# A nanobody against putative prefoldin subunit 6

The target is putative prefoldin subunit 6 from leotiomyceta: MEKTQQINNLSEDYQTIQRDLQSTIQSRQQLESQLQENKEIQREFANLANDANIYKMVGPVLLKQEKSEAVVAVDARVEFINNEIKKVEDKIKELSSKSEAIRVQIPA

The starting binder is a 116-residue nanobody: EVQLVESGGGLVQAGGSLRLSCAASGSPVSTYTMGWYRQAPGKQRVVVASIKPDGSIDYSNSVKGRFTISRDNAKNTVYLQMNSLKPEDTAVYYCWLKLRLGFGYWGQGTQVTVSS

A model of the two together, with the target as the first chain:
């Protein structure tokens, strides 16, 4: 009775960690996609003249933005996303370690 | 280096027609979503028409049926055929090229004036 309940509790904990791990991996994939979009705009900006007029689209309206300001903003966004990816990778490592620790407690 | 040069603007009577051209250099027009915006006096720039790399076209409601956007890849040029022009179409028309994340790049614009 008590051993059966402990095994059921460990199995539930394992399943919860597996769901969290899957969700965290999906978050990393979304961040990677955002990172690549920002890197592509960095390359597109490099193909423009330094005095190019860059606009940001808000609905049907374009708002003028200086190239130097747009470059700084995108560079900052790339750095932010990289840092978020590092945090998510650390979380994946943590969840993976917890998952293995629980798994070895469940009888083969 | 990408550059956009608009031409074909001018003065025209209501009901008339004009054809705007946007010559691009530095990159093929077929690889970008491109289009036209206009800015009337005292107003914000607003979308008129767009054409995607796959050839999909969108128009604002105010110009549907009167304006036609097209692309000639061999000349690296995007066109706006404007028919049945109205005084309300008076504006500076800008060729634009869409970059990612909602950014865009503009040419210098061409004036269109429609007299009554």
């Amino acid at each position: 009775m008590e051993k059966t309940q402990q095994i059921n509790n460990l199995s539930e904990d394992y399943q919860t960690i597996q769901r969290d791990l899957q969700s965290t991996i999906q978050s990393r994939q979304q961040l990677e996609s955002q990172l690549q979009e920002n890197k592509e705009i960095q390359r597109e900006f490099a193909n423009l003249a330094n005095d190019a007029n860059i606009y940001k689209m808000v609905g049907p309206v374009l708002l003028k933005q200086e190239k130097s300001e747009a470059v700084v903003a995108v560079d900052a966004r790339v750095e932010f996303i990289n840092n978020e990816i590092k945090k998510v990778e650390d979380k994946i490592k943590e969840l993976s370690s917890k998952s293995e620790a629980i798994r070895v407690q469940i009888p083969a | 280096e990408v550059q956009l040069v608009e031409s074909g603007g001018g003065l025209v009577q209501a009901g008339g027609s004009l054809r705007l051209s946007c010559a691009a250099s530095g990159s093929p027009v077929s690889t970008y979503t491109m289009g036209w915006y206009r800015q009337a006096p005292g107003k914000q720039r607003v979308v008129v028409a767009s054409i995607k790399p796959d050839g999909s076209i969108d128009y604002s409601n105010s110009v549907k049926g009167r304006f036609t956007i097209s692309r000639d890849n061999a000349k690296n040029t995007v066109y706006l055929q404007m028919n049945s022009l109205k005084p309300e179409d008076t504006a500076v028309y800008y060729c634009w090229l869409k970059l990612r994340l909602g950014f865009g790049y503009w040419g210098q614009g061409t004036q269109v004036t429609v007299s009554s």

Numbering runs sequentially along each chain, with no antibody scheme. Every structure here is computed, and every binding outcome is a prediction, not a measurement.

The site lies where the target's helices meet its strands. The helices offer Ile41, Phe45, Ala70 and Val74, with acidic Glu37 and Glu44 nearby, while a strand carries Tyr55, Lys56 and Met57. The nanobody reaches both with its CDR3 loop, and its framework rests against the target's Tyr55, Val61 and Leu62.

## CDR3 between helix and strand

Step 1 changes the binder's Leu101 to Asn, Gly102 to Tyr and Tyr105 to Glu. Predicted engagement is reduced, so the starting design stands. Leu101 lay against the target's Glu37, Asn38 and Ile41, Gly102 paired backbones with its Met57, and Tyr105 covered its Leu48. The variant cannot be placed reliably, so lost hydrophobic contact and crowding are only possible explanations.

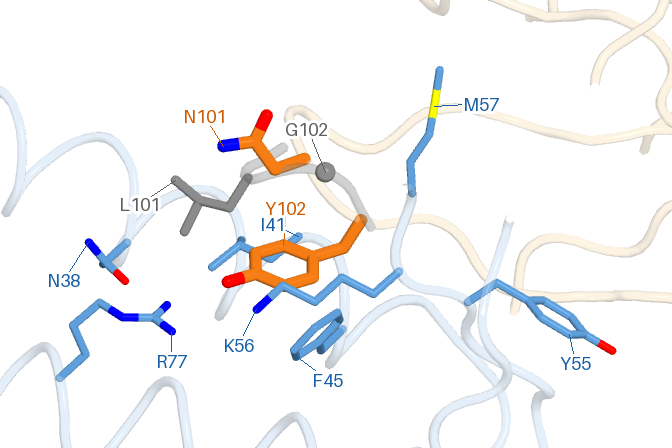
Gly102 to Tyr and Leu101 to Asn, laid onto the earlier pose, with old side chains gray, new ones orange and target residues, including Asn38, Ile41 and Met57, blue. Each close-up shows one of several predicted models, with close polar atoms joined by dashes; only those that persist from model to model count as bonds in the text.

Step 2 changes Leu97 to Asn. The variant is predicted to perform better against the target and becomes the best design so far. Leucine made no consistent contact, whereas Asn97 has a backbone-mediated hydrogen bond with the target's Tyr55. The binder's Val2 and Tyr32 also settle against target Leu48 and Glu44, respectively, which suggests that the edit adjusts how the nanobody sits.

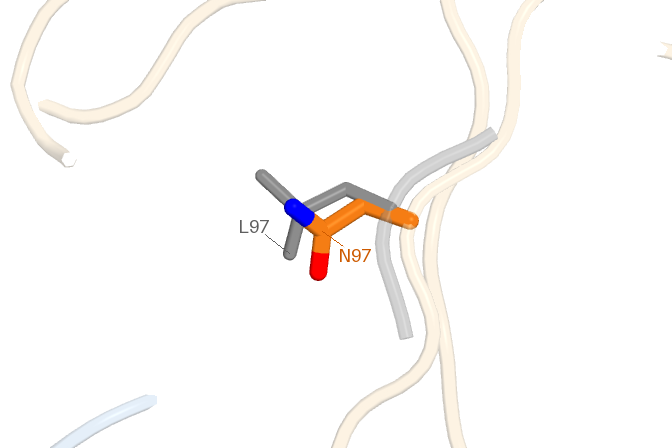
Leu97 to Asn, with no target residue near enough to draw.

Step 3 changes Tyr32 to Phe, Arg100 to Lys and Leu101 to Tyr. With these edits the modelled interaction is undermined, and they are dropped. Previously Tyr32 hydrogen-bonded to the target's Glu44, Arg100 touched its Glu40, and Leu101 lay along the same helix. No dependable pose emerges to show which edit matters.

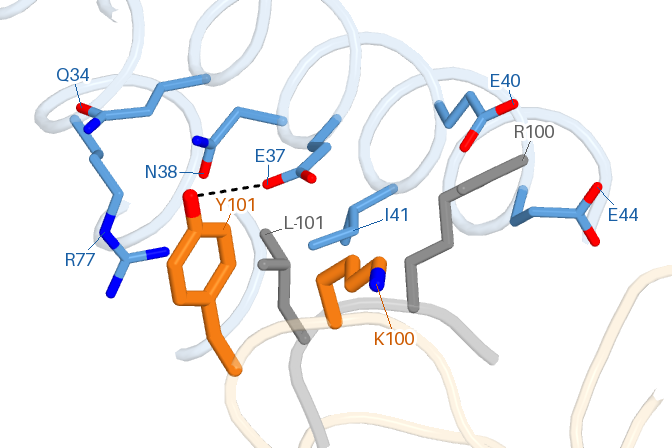
Leu101 to Tyr and Arg100 to Lys beside the target's Glu37, Asn38, Glu40 and Ile41.

Step 4 changes Lys52 to Thr, Leu101 to Tyr and Phe103 to Trp. Modelling suggests far better binding, and all three are carried forward. Trp103 keeps the phenylalanine's contacts with the target's Ile41, Phe45, Lys56, Ala70 and Val74 and adds Ile54, Gln65 and Ala73, as though the larger ring fills the pocket more completely. Tyr101 gives up target Ile41 but hydrogen-bonds to Glu37.

Elsewhere, the binder's Ser27 and Tyr105 gain hydrogen bonds to target Glu44, and Arg100 moves from target Glu40 to Glu37. Position 52 has no regular contact before or after, so the aromatics are the likelier contributors, though neither is isolated.

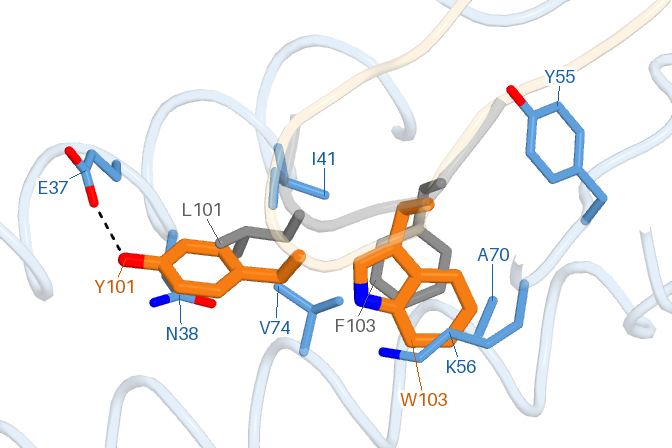
Phe103 to Trp and Leu101 to Tyr among the target's Glu37, Ile41, Lys56, Ala70 and Val74.

## The acidic face of the helix

Step 5 changes Arg100 to Lys. In predicted binding, this leaves the nanobody on par with the best design so far, which is retained. Lysine still lies against the target's Glu37 but loses the salt bridge, so that ion pair apparently contributes little.

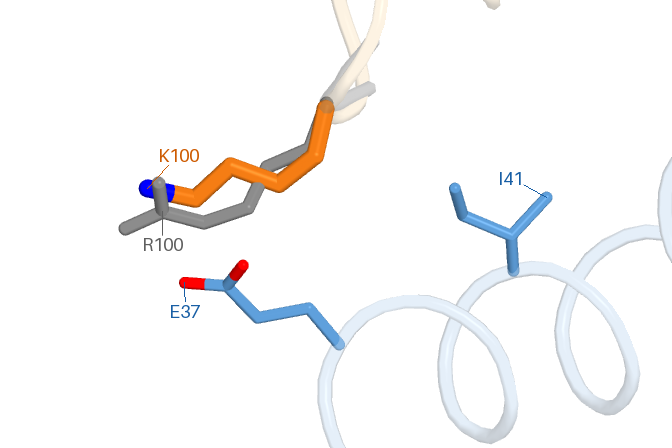
Arg100 to Lys near the target's Glu37 and Ile41.

Step 6 changes Tyr32 to Phe, Lys98 to Leu and Arg100 to Lys. Computed binding stays put, and the edits are set aside. Phe32 keeps the contact with the target's Glu44, Leu98 only grazes its Tyr55 and Met57, and the salt bridge to its Glu37 again goes without evident cost.

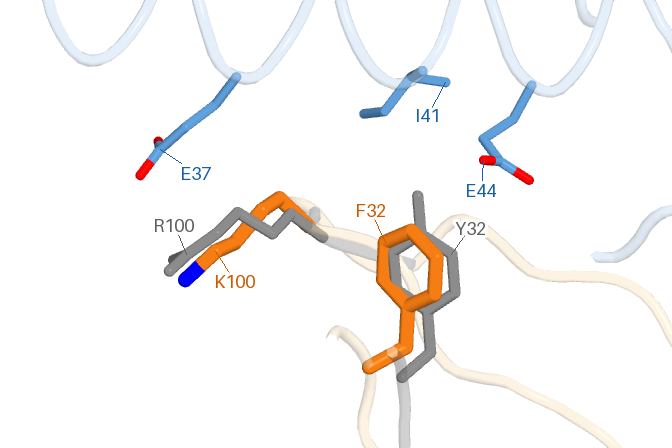
Arg100 to Lys and Tyr32 to Phe with the target's Glu37, Ile41 and Glu44.

## The pocket and the strand edge

Step 7 changes Tyr32 to His, Thr33 to Asn and Trp103 to Phe. Predicted engagement falls sharply, and the set is discarded. Tyr32 touched the target's Glu44, Thr33 had no regular partner, and Trp103 filled the pocket; the variant has no trustworthy placement. A smaller ring may contribute, but earlier designs docked with Phe103, so it is probably not the whole explanation.

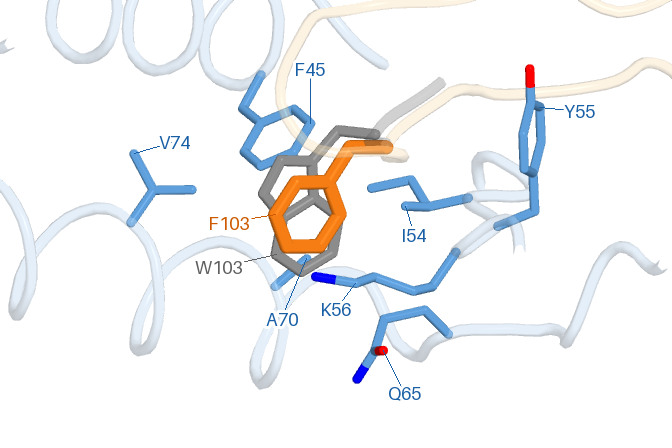
Trp103 to Phe amid the target's Phe45, Ile54, Gln65, Ala70 and Val74.

Step 8 changes Arg100 to Asn, Gly102 to Gln and Trp103 to Leu. This variant is predicted to perform far worse and is not kept. Asn100 hydrogen-bonds to the target's Asn38, and Gln102 preserves the backbone bond to its Met57, but Leu103 reaches only its Lys56 and Ala70. An underfilled pocket is a plausible cause, although the binder's Val2 also loses its hold on target Asn47 and Leu48.

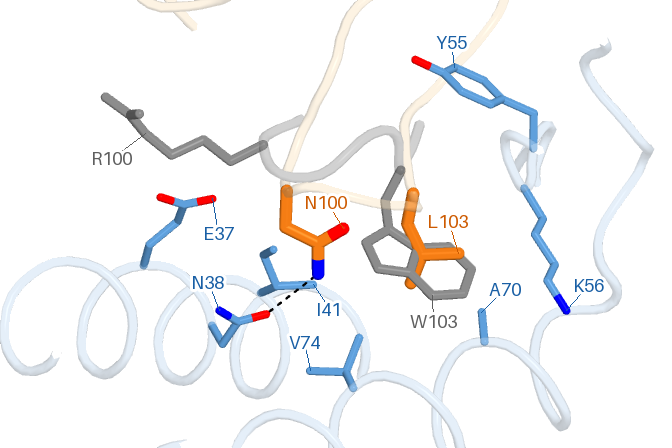
Trp103 to Leu and Arg100 to Asn with the target's Asn38, Ile41, Lys56 and Ala70.

Step 9 changes Gly104 to Leu. This edit alone severely undermines the modelled interaction, so glycine stays. Gly104 pairs its backbone with the target's Tyr55, and with leucine no convincing pose is found. Such a close approach to the strand probably leaves no room for a bulky side chain, or needs glycine's backbone freedom.

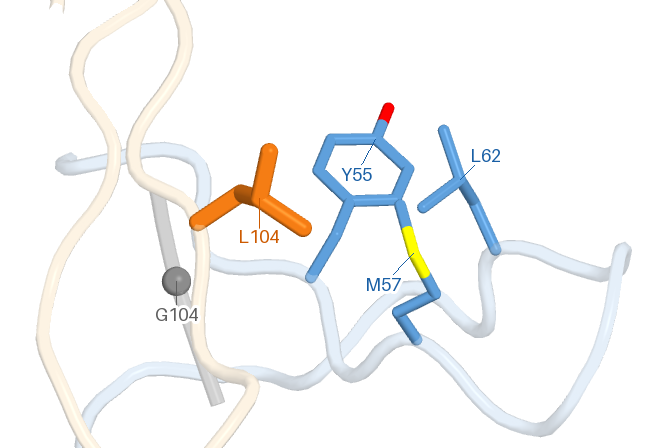
Gly104 to Leu beside the target's Tyr55, Met57 and Leu62.

Step 10 changes Asn97 to Leu, Tyr101 to Gly and Trp103 to Phe. Modelling suggests far poorer binding, and none is adopted. Leu97 loses the hydrogen bond to the target's Tyr55, Gly101 abandons its Glu37, Asn38 and Lys56, and Phe103 no longer reaches its Lys56, Gln65 or Ala73. New framework contacts with target Pro60 and Val61 apparently cannot offset the combined losses.

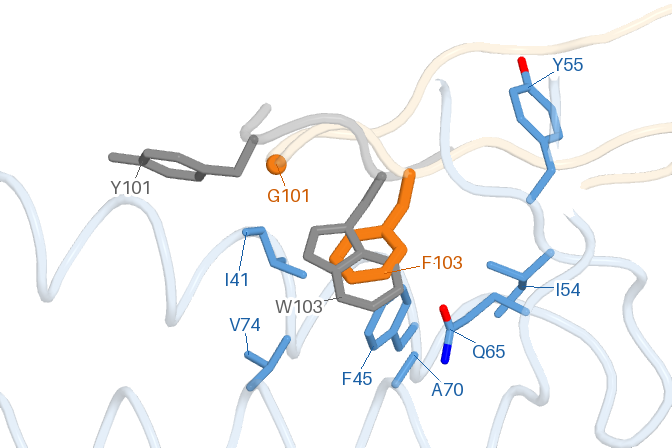
Trp103 to Phe and Tyr101 to Gly with the target's Ile41, Phe45, Ile54 and Val74.

Step 11 changes Lys98 to Arg, Gly102 to Phe and Gly104 to Val. In expected binding, the result is far inferior to the best design so far, which stands. Lys98 only brushed the target's Tyr55, but the glycines held backbone bonds to its Met57 and Tyr55. The variant has no reliable pose, and after step 9 the edit at 104 is a natural suspect.

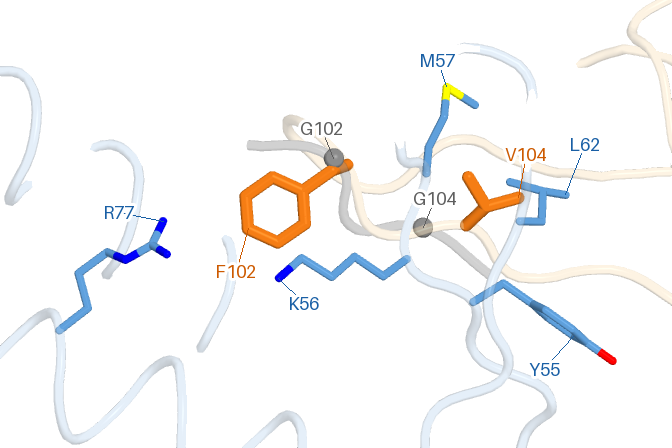
Gly102 to Phe and Gly104 to Val along the target's Tyr55, Lys56 and Met57.

Step 12 changes Tyr32 to Thr, Gly104 to Lys and Tyr105 to Phe. Predicted binding drops steeply, and the edits are rejected. Both tyrosines contacted the target's Glu44, but the new complex is too uncertain to read. Losing Gly104 at the strand edge could again be enough.

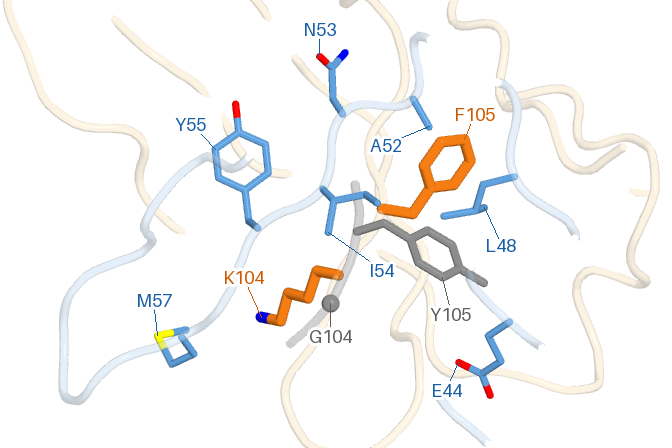
Tyr105 to Phe and Gly104 to Lys near the target's Glu44, Leu48 and Tyr55.

## The loop over Ile41 and Met57 of the target

Step 13 changes Arg100 to Tyr, Tyr101 to Phe and Gly102 to Asn. Predicted engagement is comparable to the best design so far, which remains. Phe101 lacks the hydrogen bond to the target's Glu37 but reaches its Gln34, while Tyr100 trades the salt bridge for a hydrogen bond to its Glu40. These changes may balance. Asn102 keeps the backbone bond to target Met57, so this position can accept a side chain.

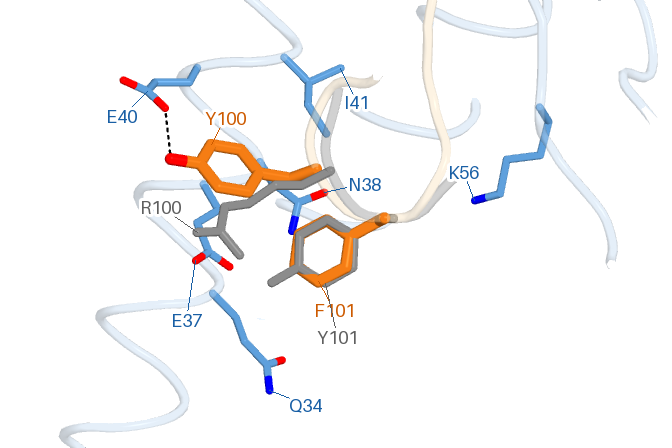
Tyr101 to Phe and Arg100 to Tyr beside the target's Gln34, Glu37, Asn38 and Glu40.

Step 14 changes Tyr32 to Ser, Leu99 to Phe and Tyr105 to Phe. The variant is predicted to fare far worse and is dropped. Ser32 leaves the target's Glu44, and Phe105 cannot hydrogen-bond to it, though it now touches target Phe45 and Ile54. Phe99 keeps leucine's partners, while the binder's Val2 shifts away from target Asn47 and Leu48. Rearrangement around target Glu44 may be responsible, but no one edit can be blamed.

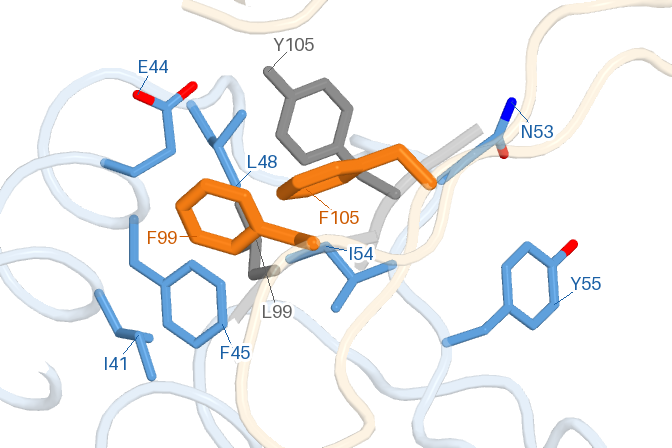
Tyr105 to Phe and Leu99 to Phe with the target's Ile41, Glu44, Phe45 and Leu48.

Step 15 changes Lys98 to Leu. The modelled interaction is essentially undisturbed, and the edit is not taken up. Lysine skimmed the target's Tyr55, whereas leucine rests on its Met57, a reasonable hydrophobic match that seems to add little alone.

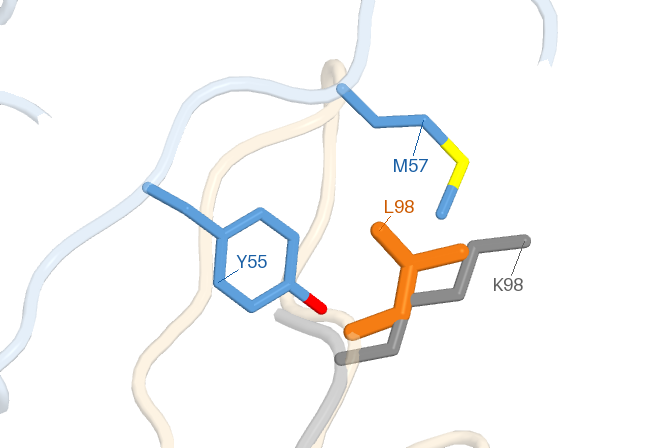
Lys98 to Leu next to the target's Tyr55 and Met57.

Step 16 changes Lys98 to Leu, Leu99 to Met and Arg100 to Lys. Modelling suggests better binding, and this becomes the best design so far. Met99 keeps the target's Ile41 and Glu44 and adds its Phe45, plausibly because an unbranched, flexible chain reaches farther. The binder's Arg45 also gains a hydrogen bond to the backbone of target Leu62. Leu98 and Lys100 repeat the contacts that were neutral separately, which points to Met99, although it may depend on their company.

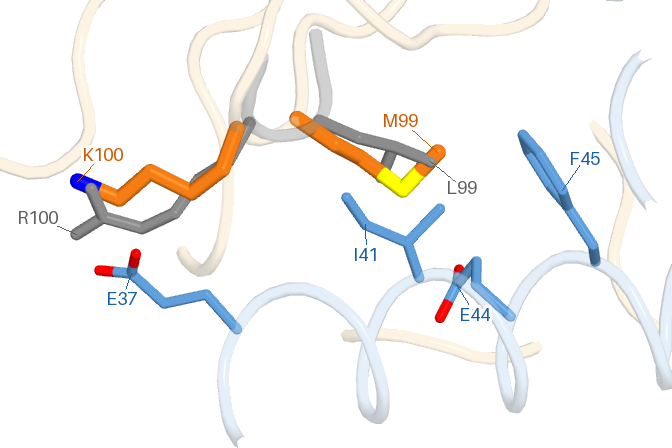
Leu99 to Met and Arg100 to Lys with the target's Glu37, Ile41, Glu44 and Phe45.

Step 17 changes Leu98 to Tyr, Met99 to His and Gly104 to Trp. These are expected to make a far inferior binder and are discarded. The old residues engaged the target's Met57, its helix around Ile41, and its Tyr55 backbone; the new ones cannot be located with confidence. That fits every other replacement of Gly104, though a polar histidine at 99 could also cost something.

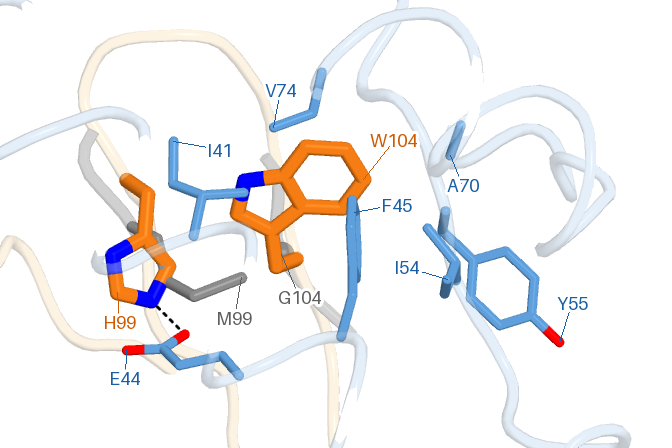
Gly104 to Trp and Met99 to His among the target's Ile41, Phe45, Ile54 and Tyr55.

## CDR1 and CDR2

Step 18 changes Thr31 to Arg, Tyr32 to Phe and Pro53 to Ile. Computed binding holds level, and nothing is carried forward. Arg31 comes within reach of the target's Glu40 and Glu44, perhaps too loosely for its charge to help. Phe32 retains target Glu44, and position 53 still has no lasting contact.

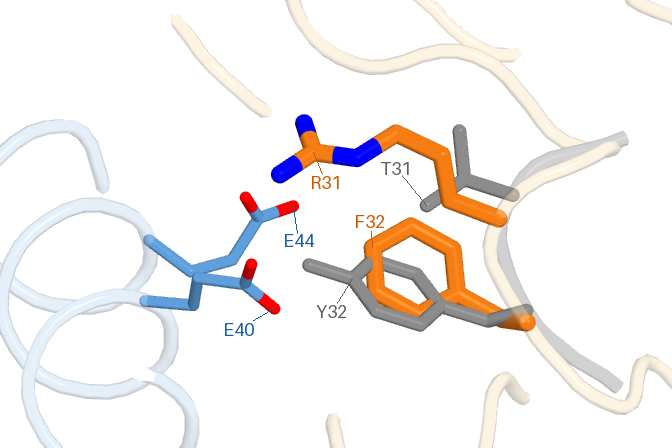
Tyr32 to Phe and Thr31 to Arg near the target's Glu40 and Glu44.

Step 19 changes only Tyr32 to Phe. Predicted engagement is comparable, so tyrosine stays. The ring keeps the target's Glu44 and adds its Glu40, while the binder's Tyr101 loses a backbone hydrogen bond to target Lys56. The hydroxyl at 32 appears dispensable.

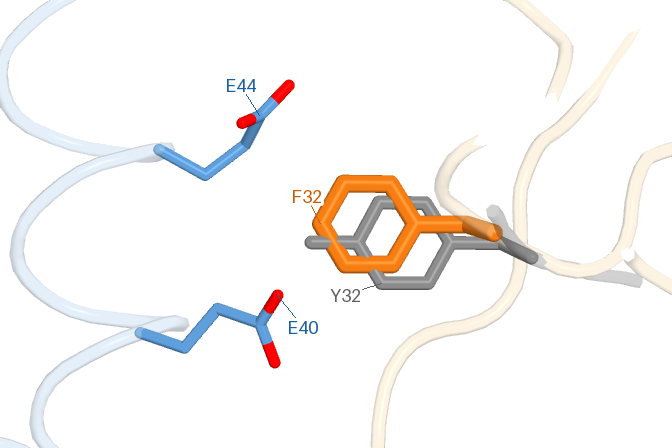
Tyr32 to Phe beside the target's Glu40 and Glu44.

## The interface as a whole

The best design overall comes from step 16: EVQLVESGGGLVQAGGSLRLSCAASGSPVSTYTMGWYRQAPGKQRVVVASITPDGSIDYSNSVKGRFTISRDNAKNTVYLQMNSLKPEDTAVYYCWNLMKYGWGYWGQGTQVTVSS

It carries Thr52, Asn97, Leu98, Met99, Lys100, Tyr101 and Trp103. It is predicted to bind far better than the start, with moderate confidence in the modelled interface.

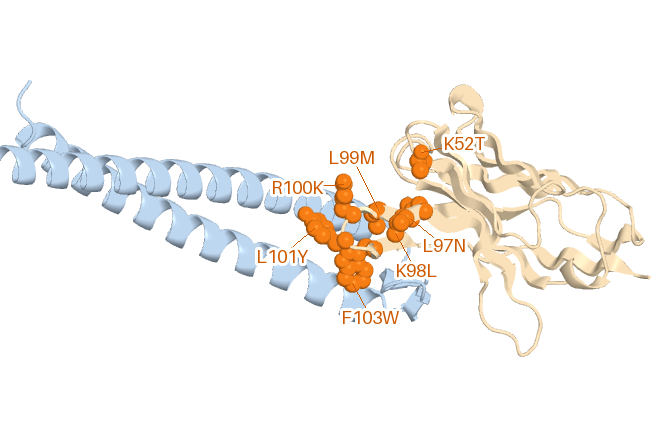
The final complex, with the target pale blue, the binder pale orange and side chains that differ from the start as orange spheres.

The predictions favor a CDR3 that pairs with the target's strand while filling the neighboring hydrophobic pocket. That means glycine at binder position 104, asparagine over leucine at 97 and, on the evidence of combined edits, tryptophan at 103, methionine at 99 and an aromatic ring at 101. An aromatic at 32 and tyrosine at 105 appear to suit the target's Glu44. Positions 98 and 100 are more permissive, and neither seems to need a positive charge.

The clearest thing to avoid is replacing Gly104. Smaller residues at 103, aromatics at 102 and small polar residues at 32 also accompany poorer predicted binding, though always alongside other edits.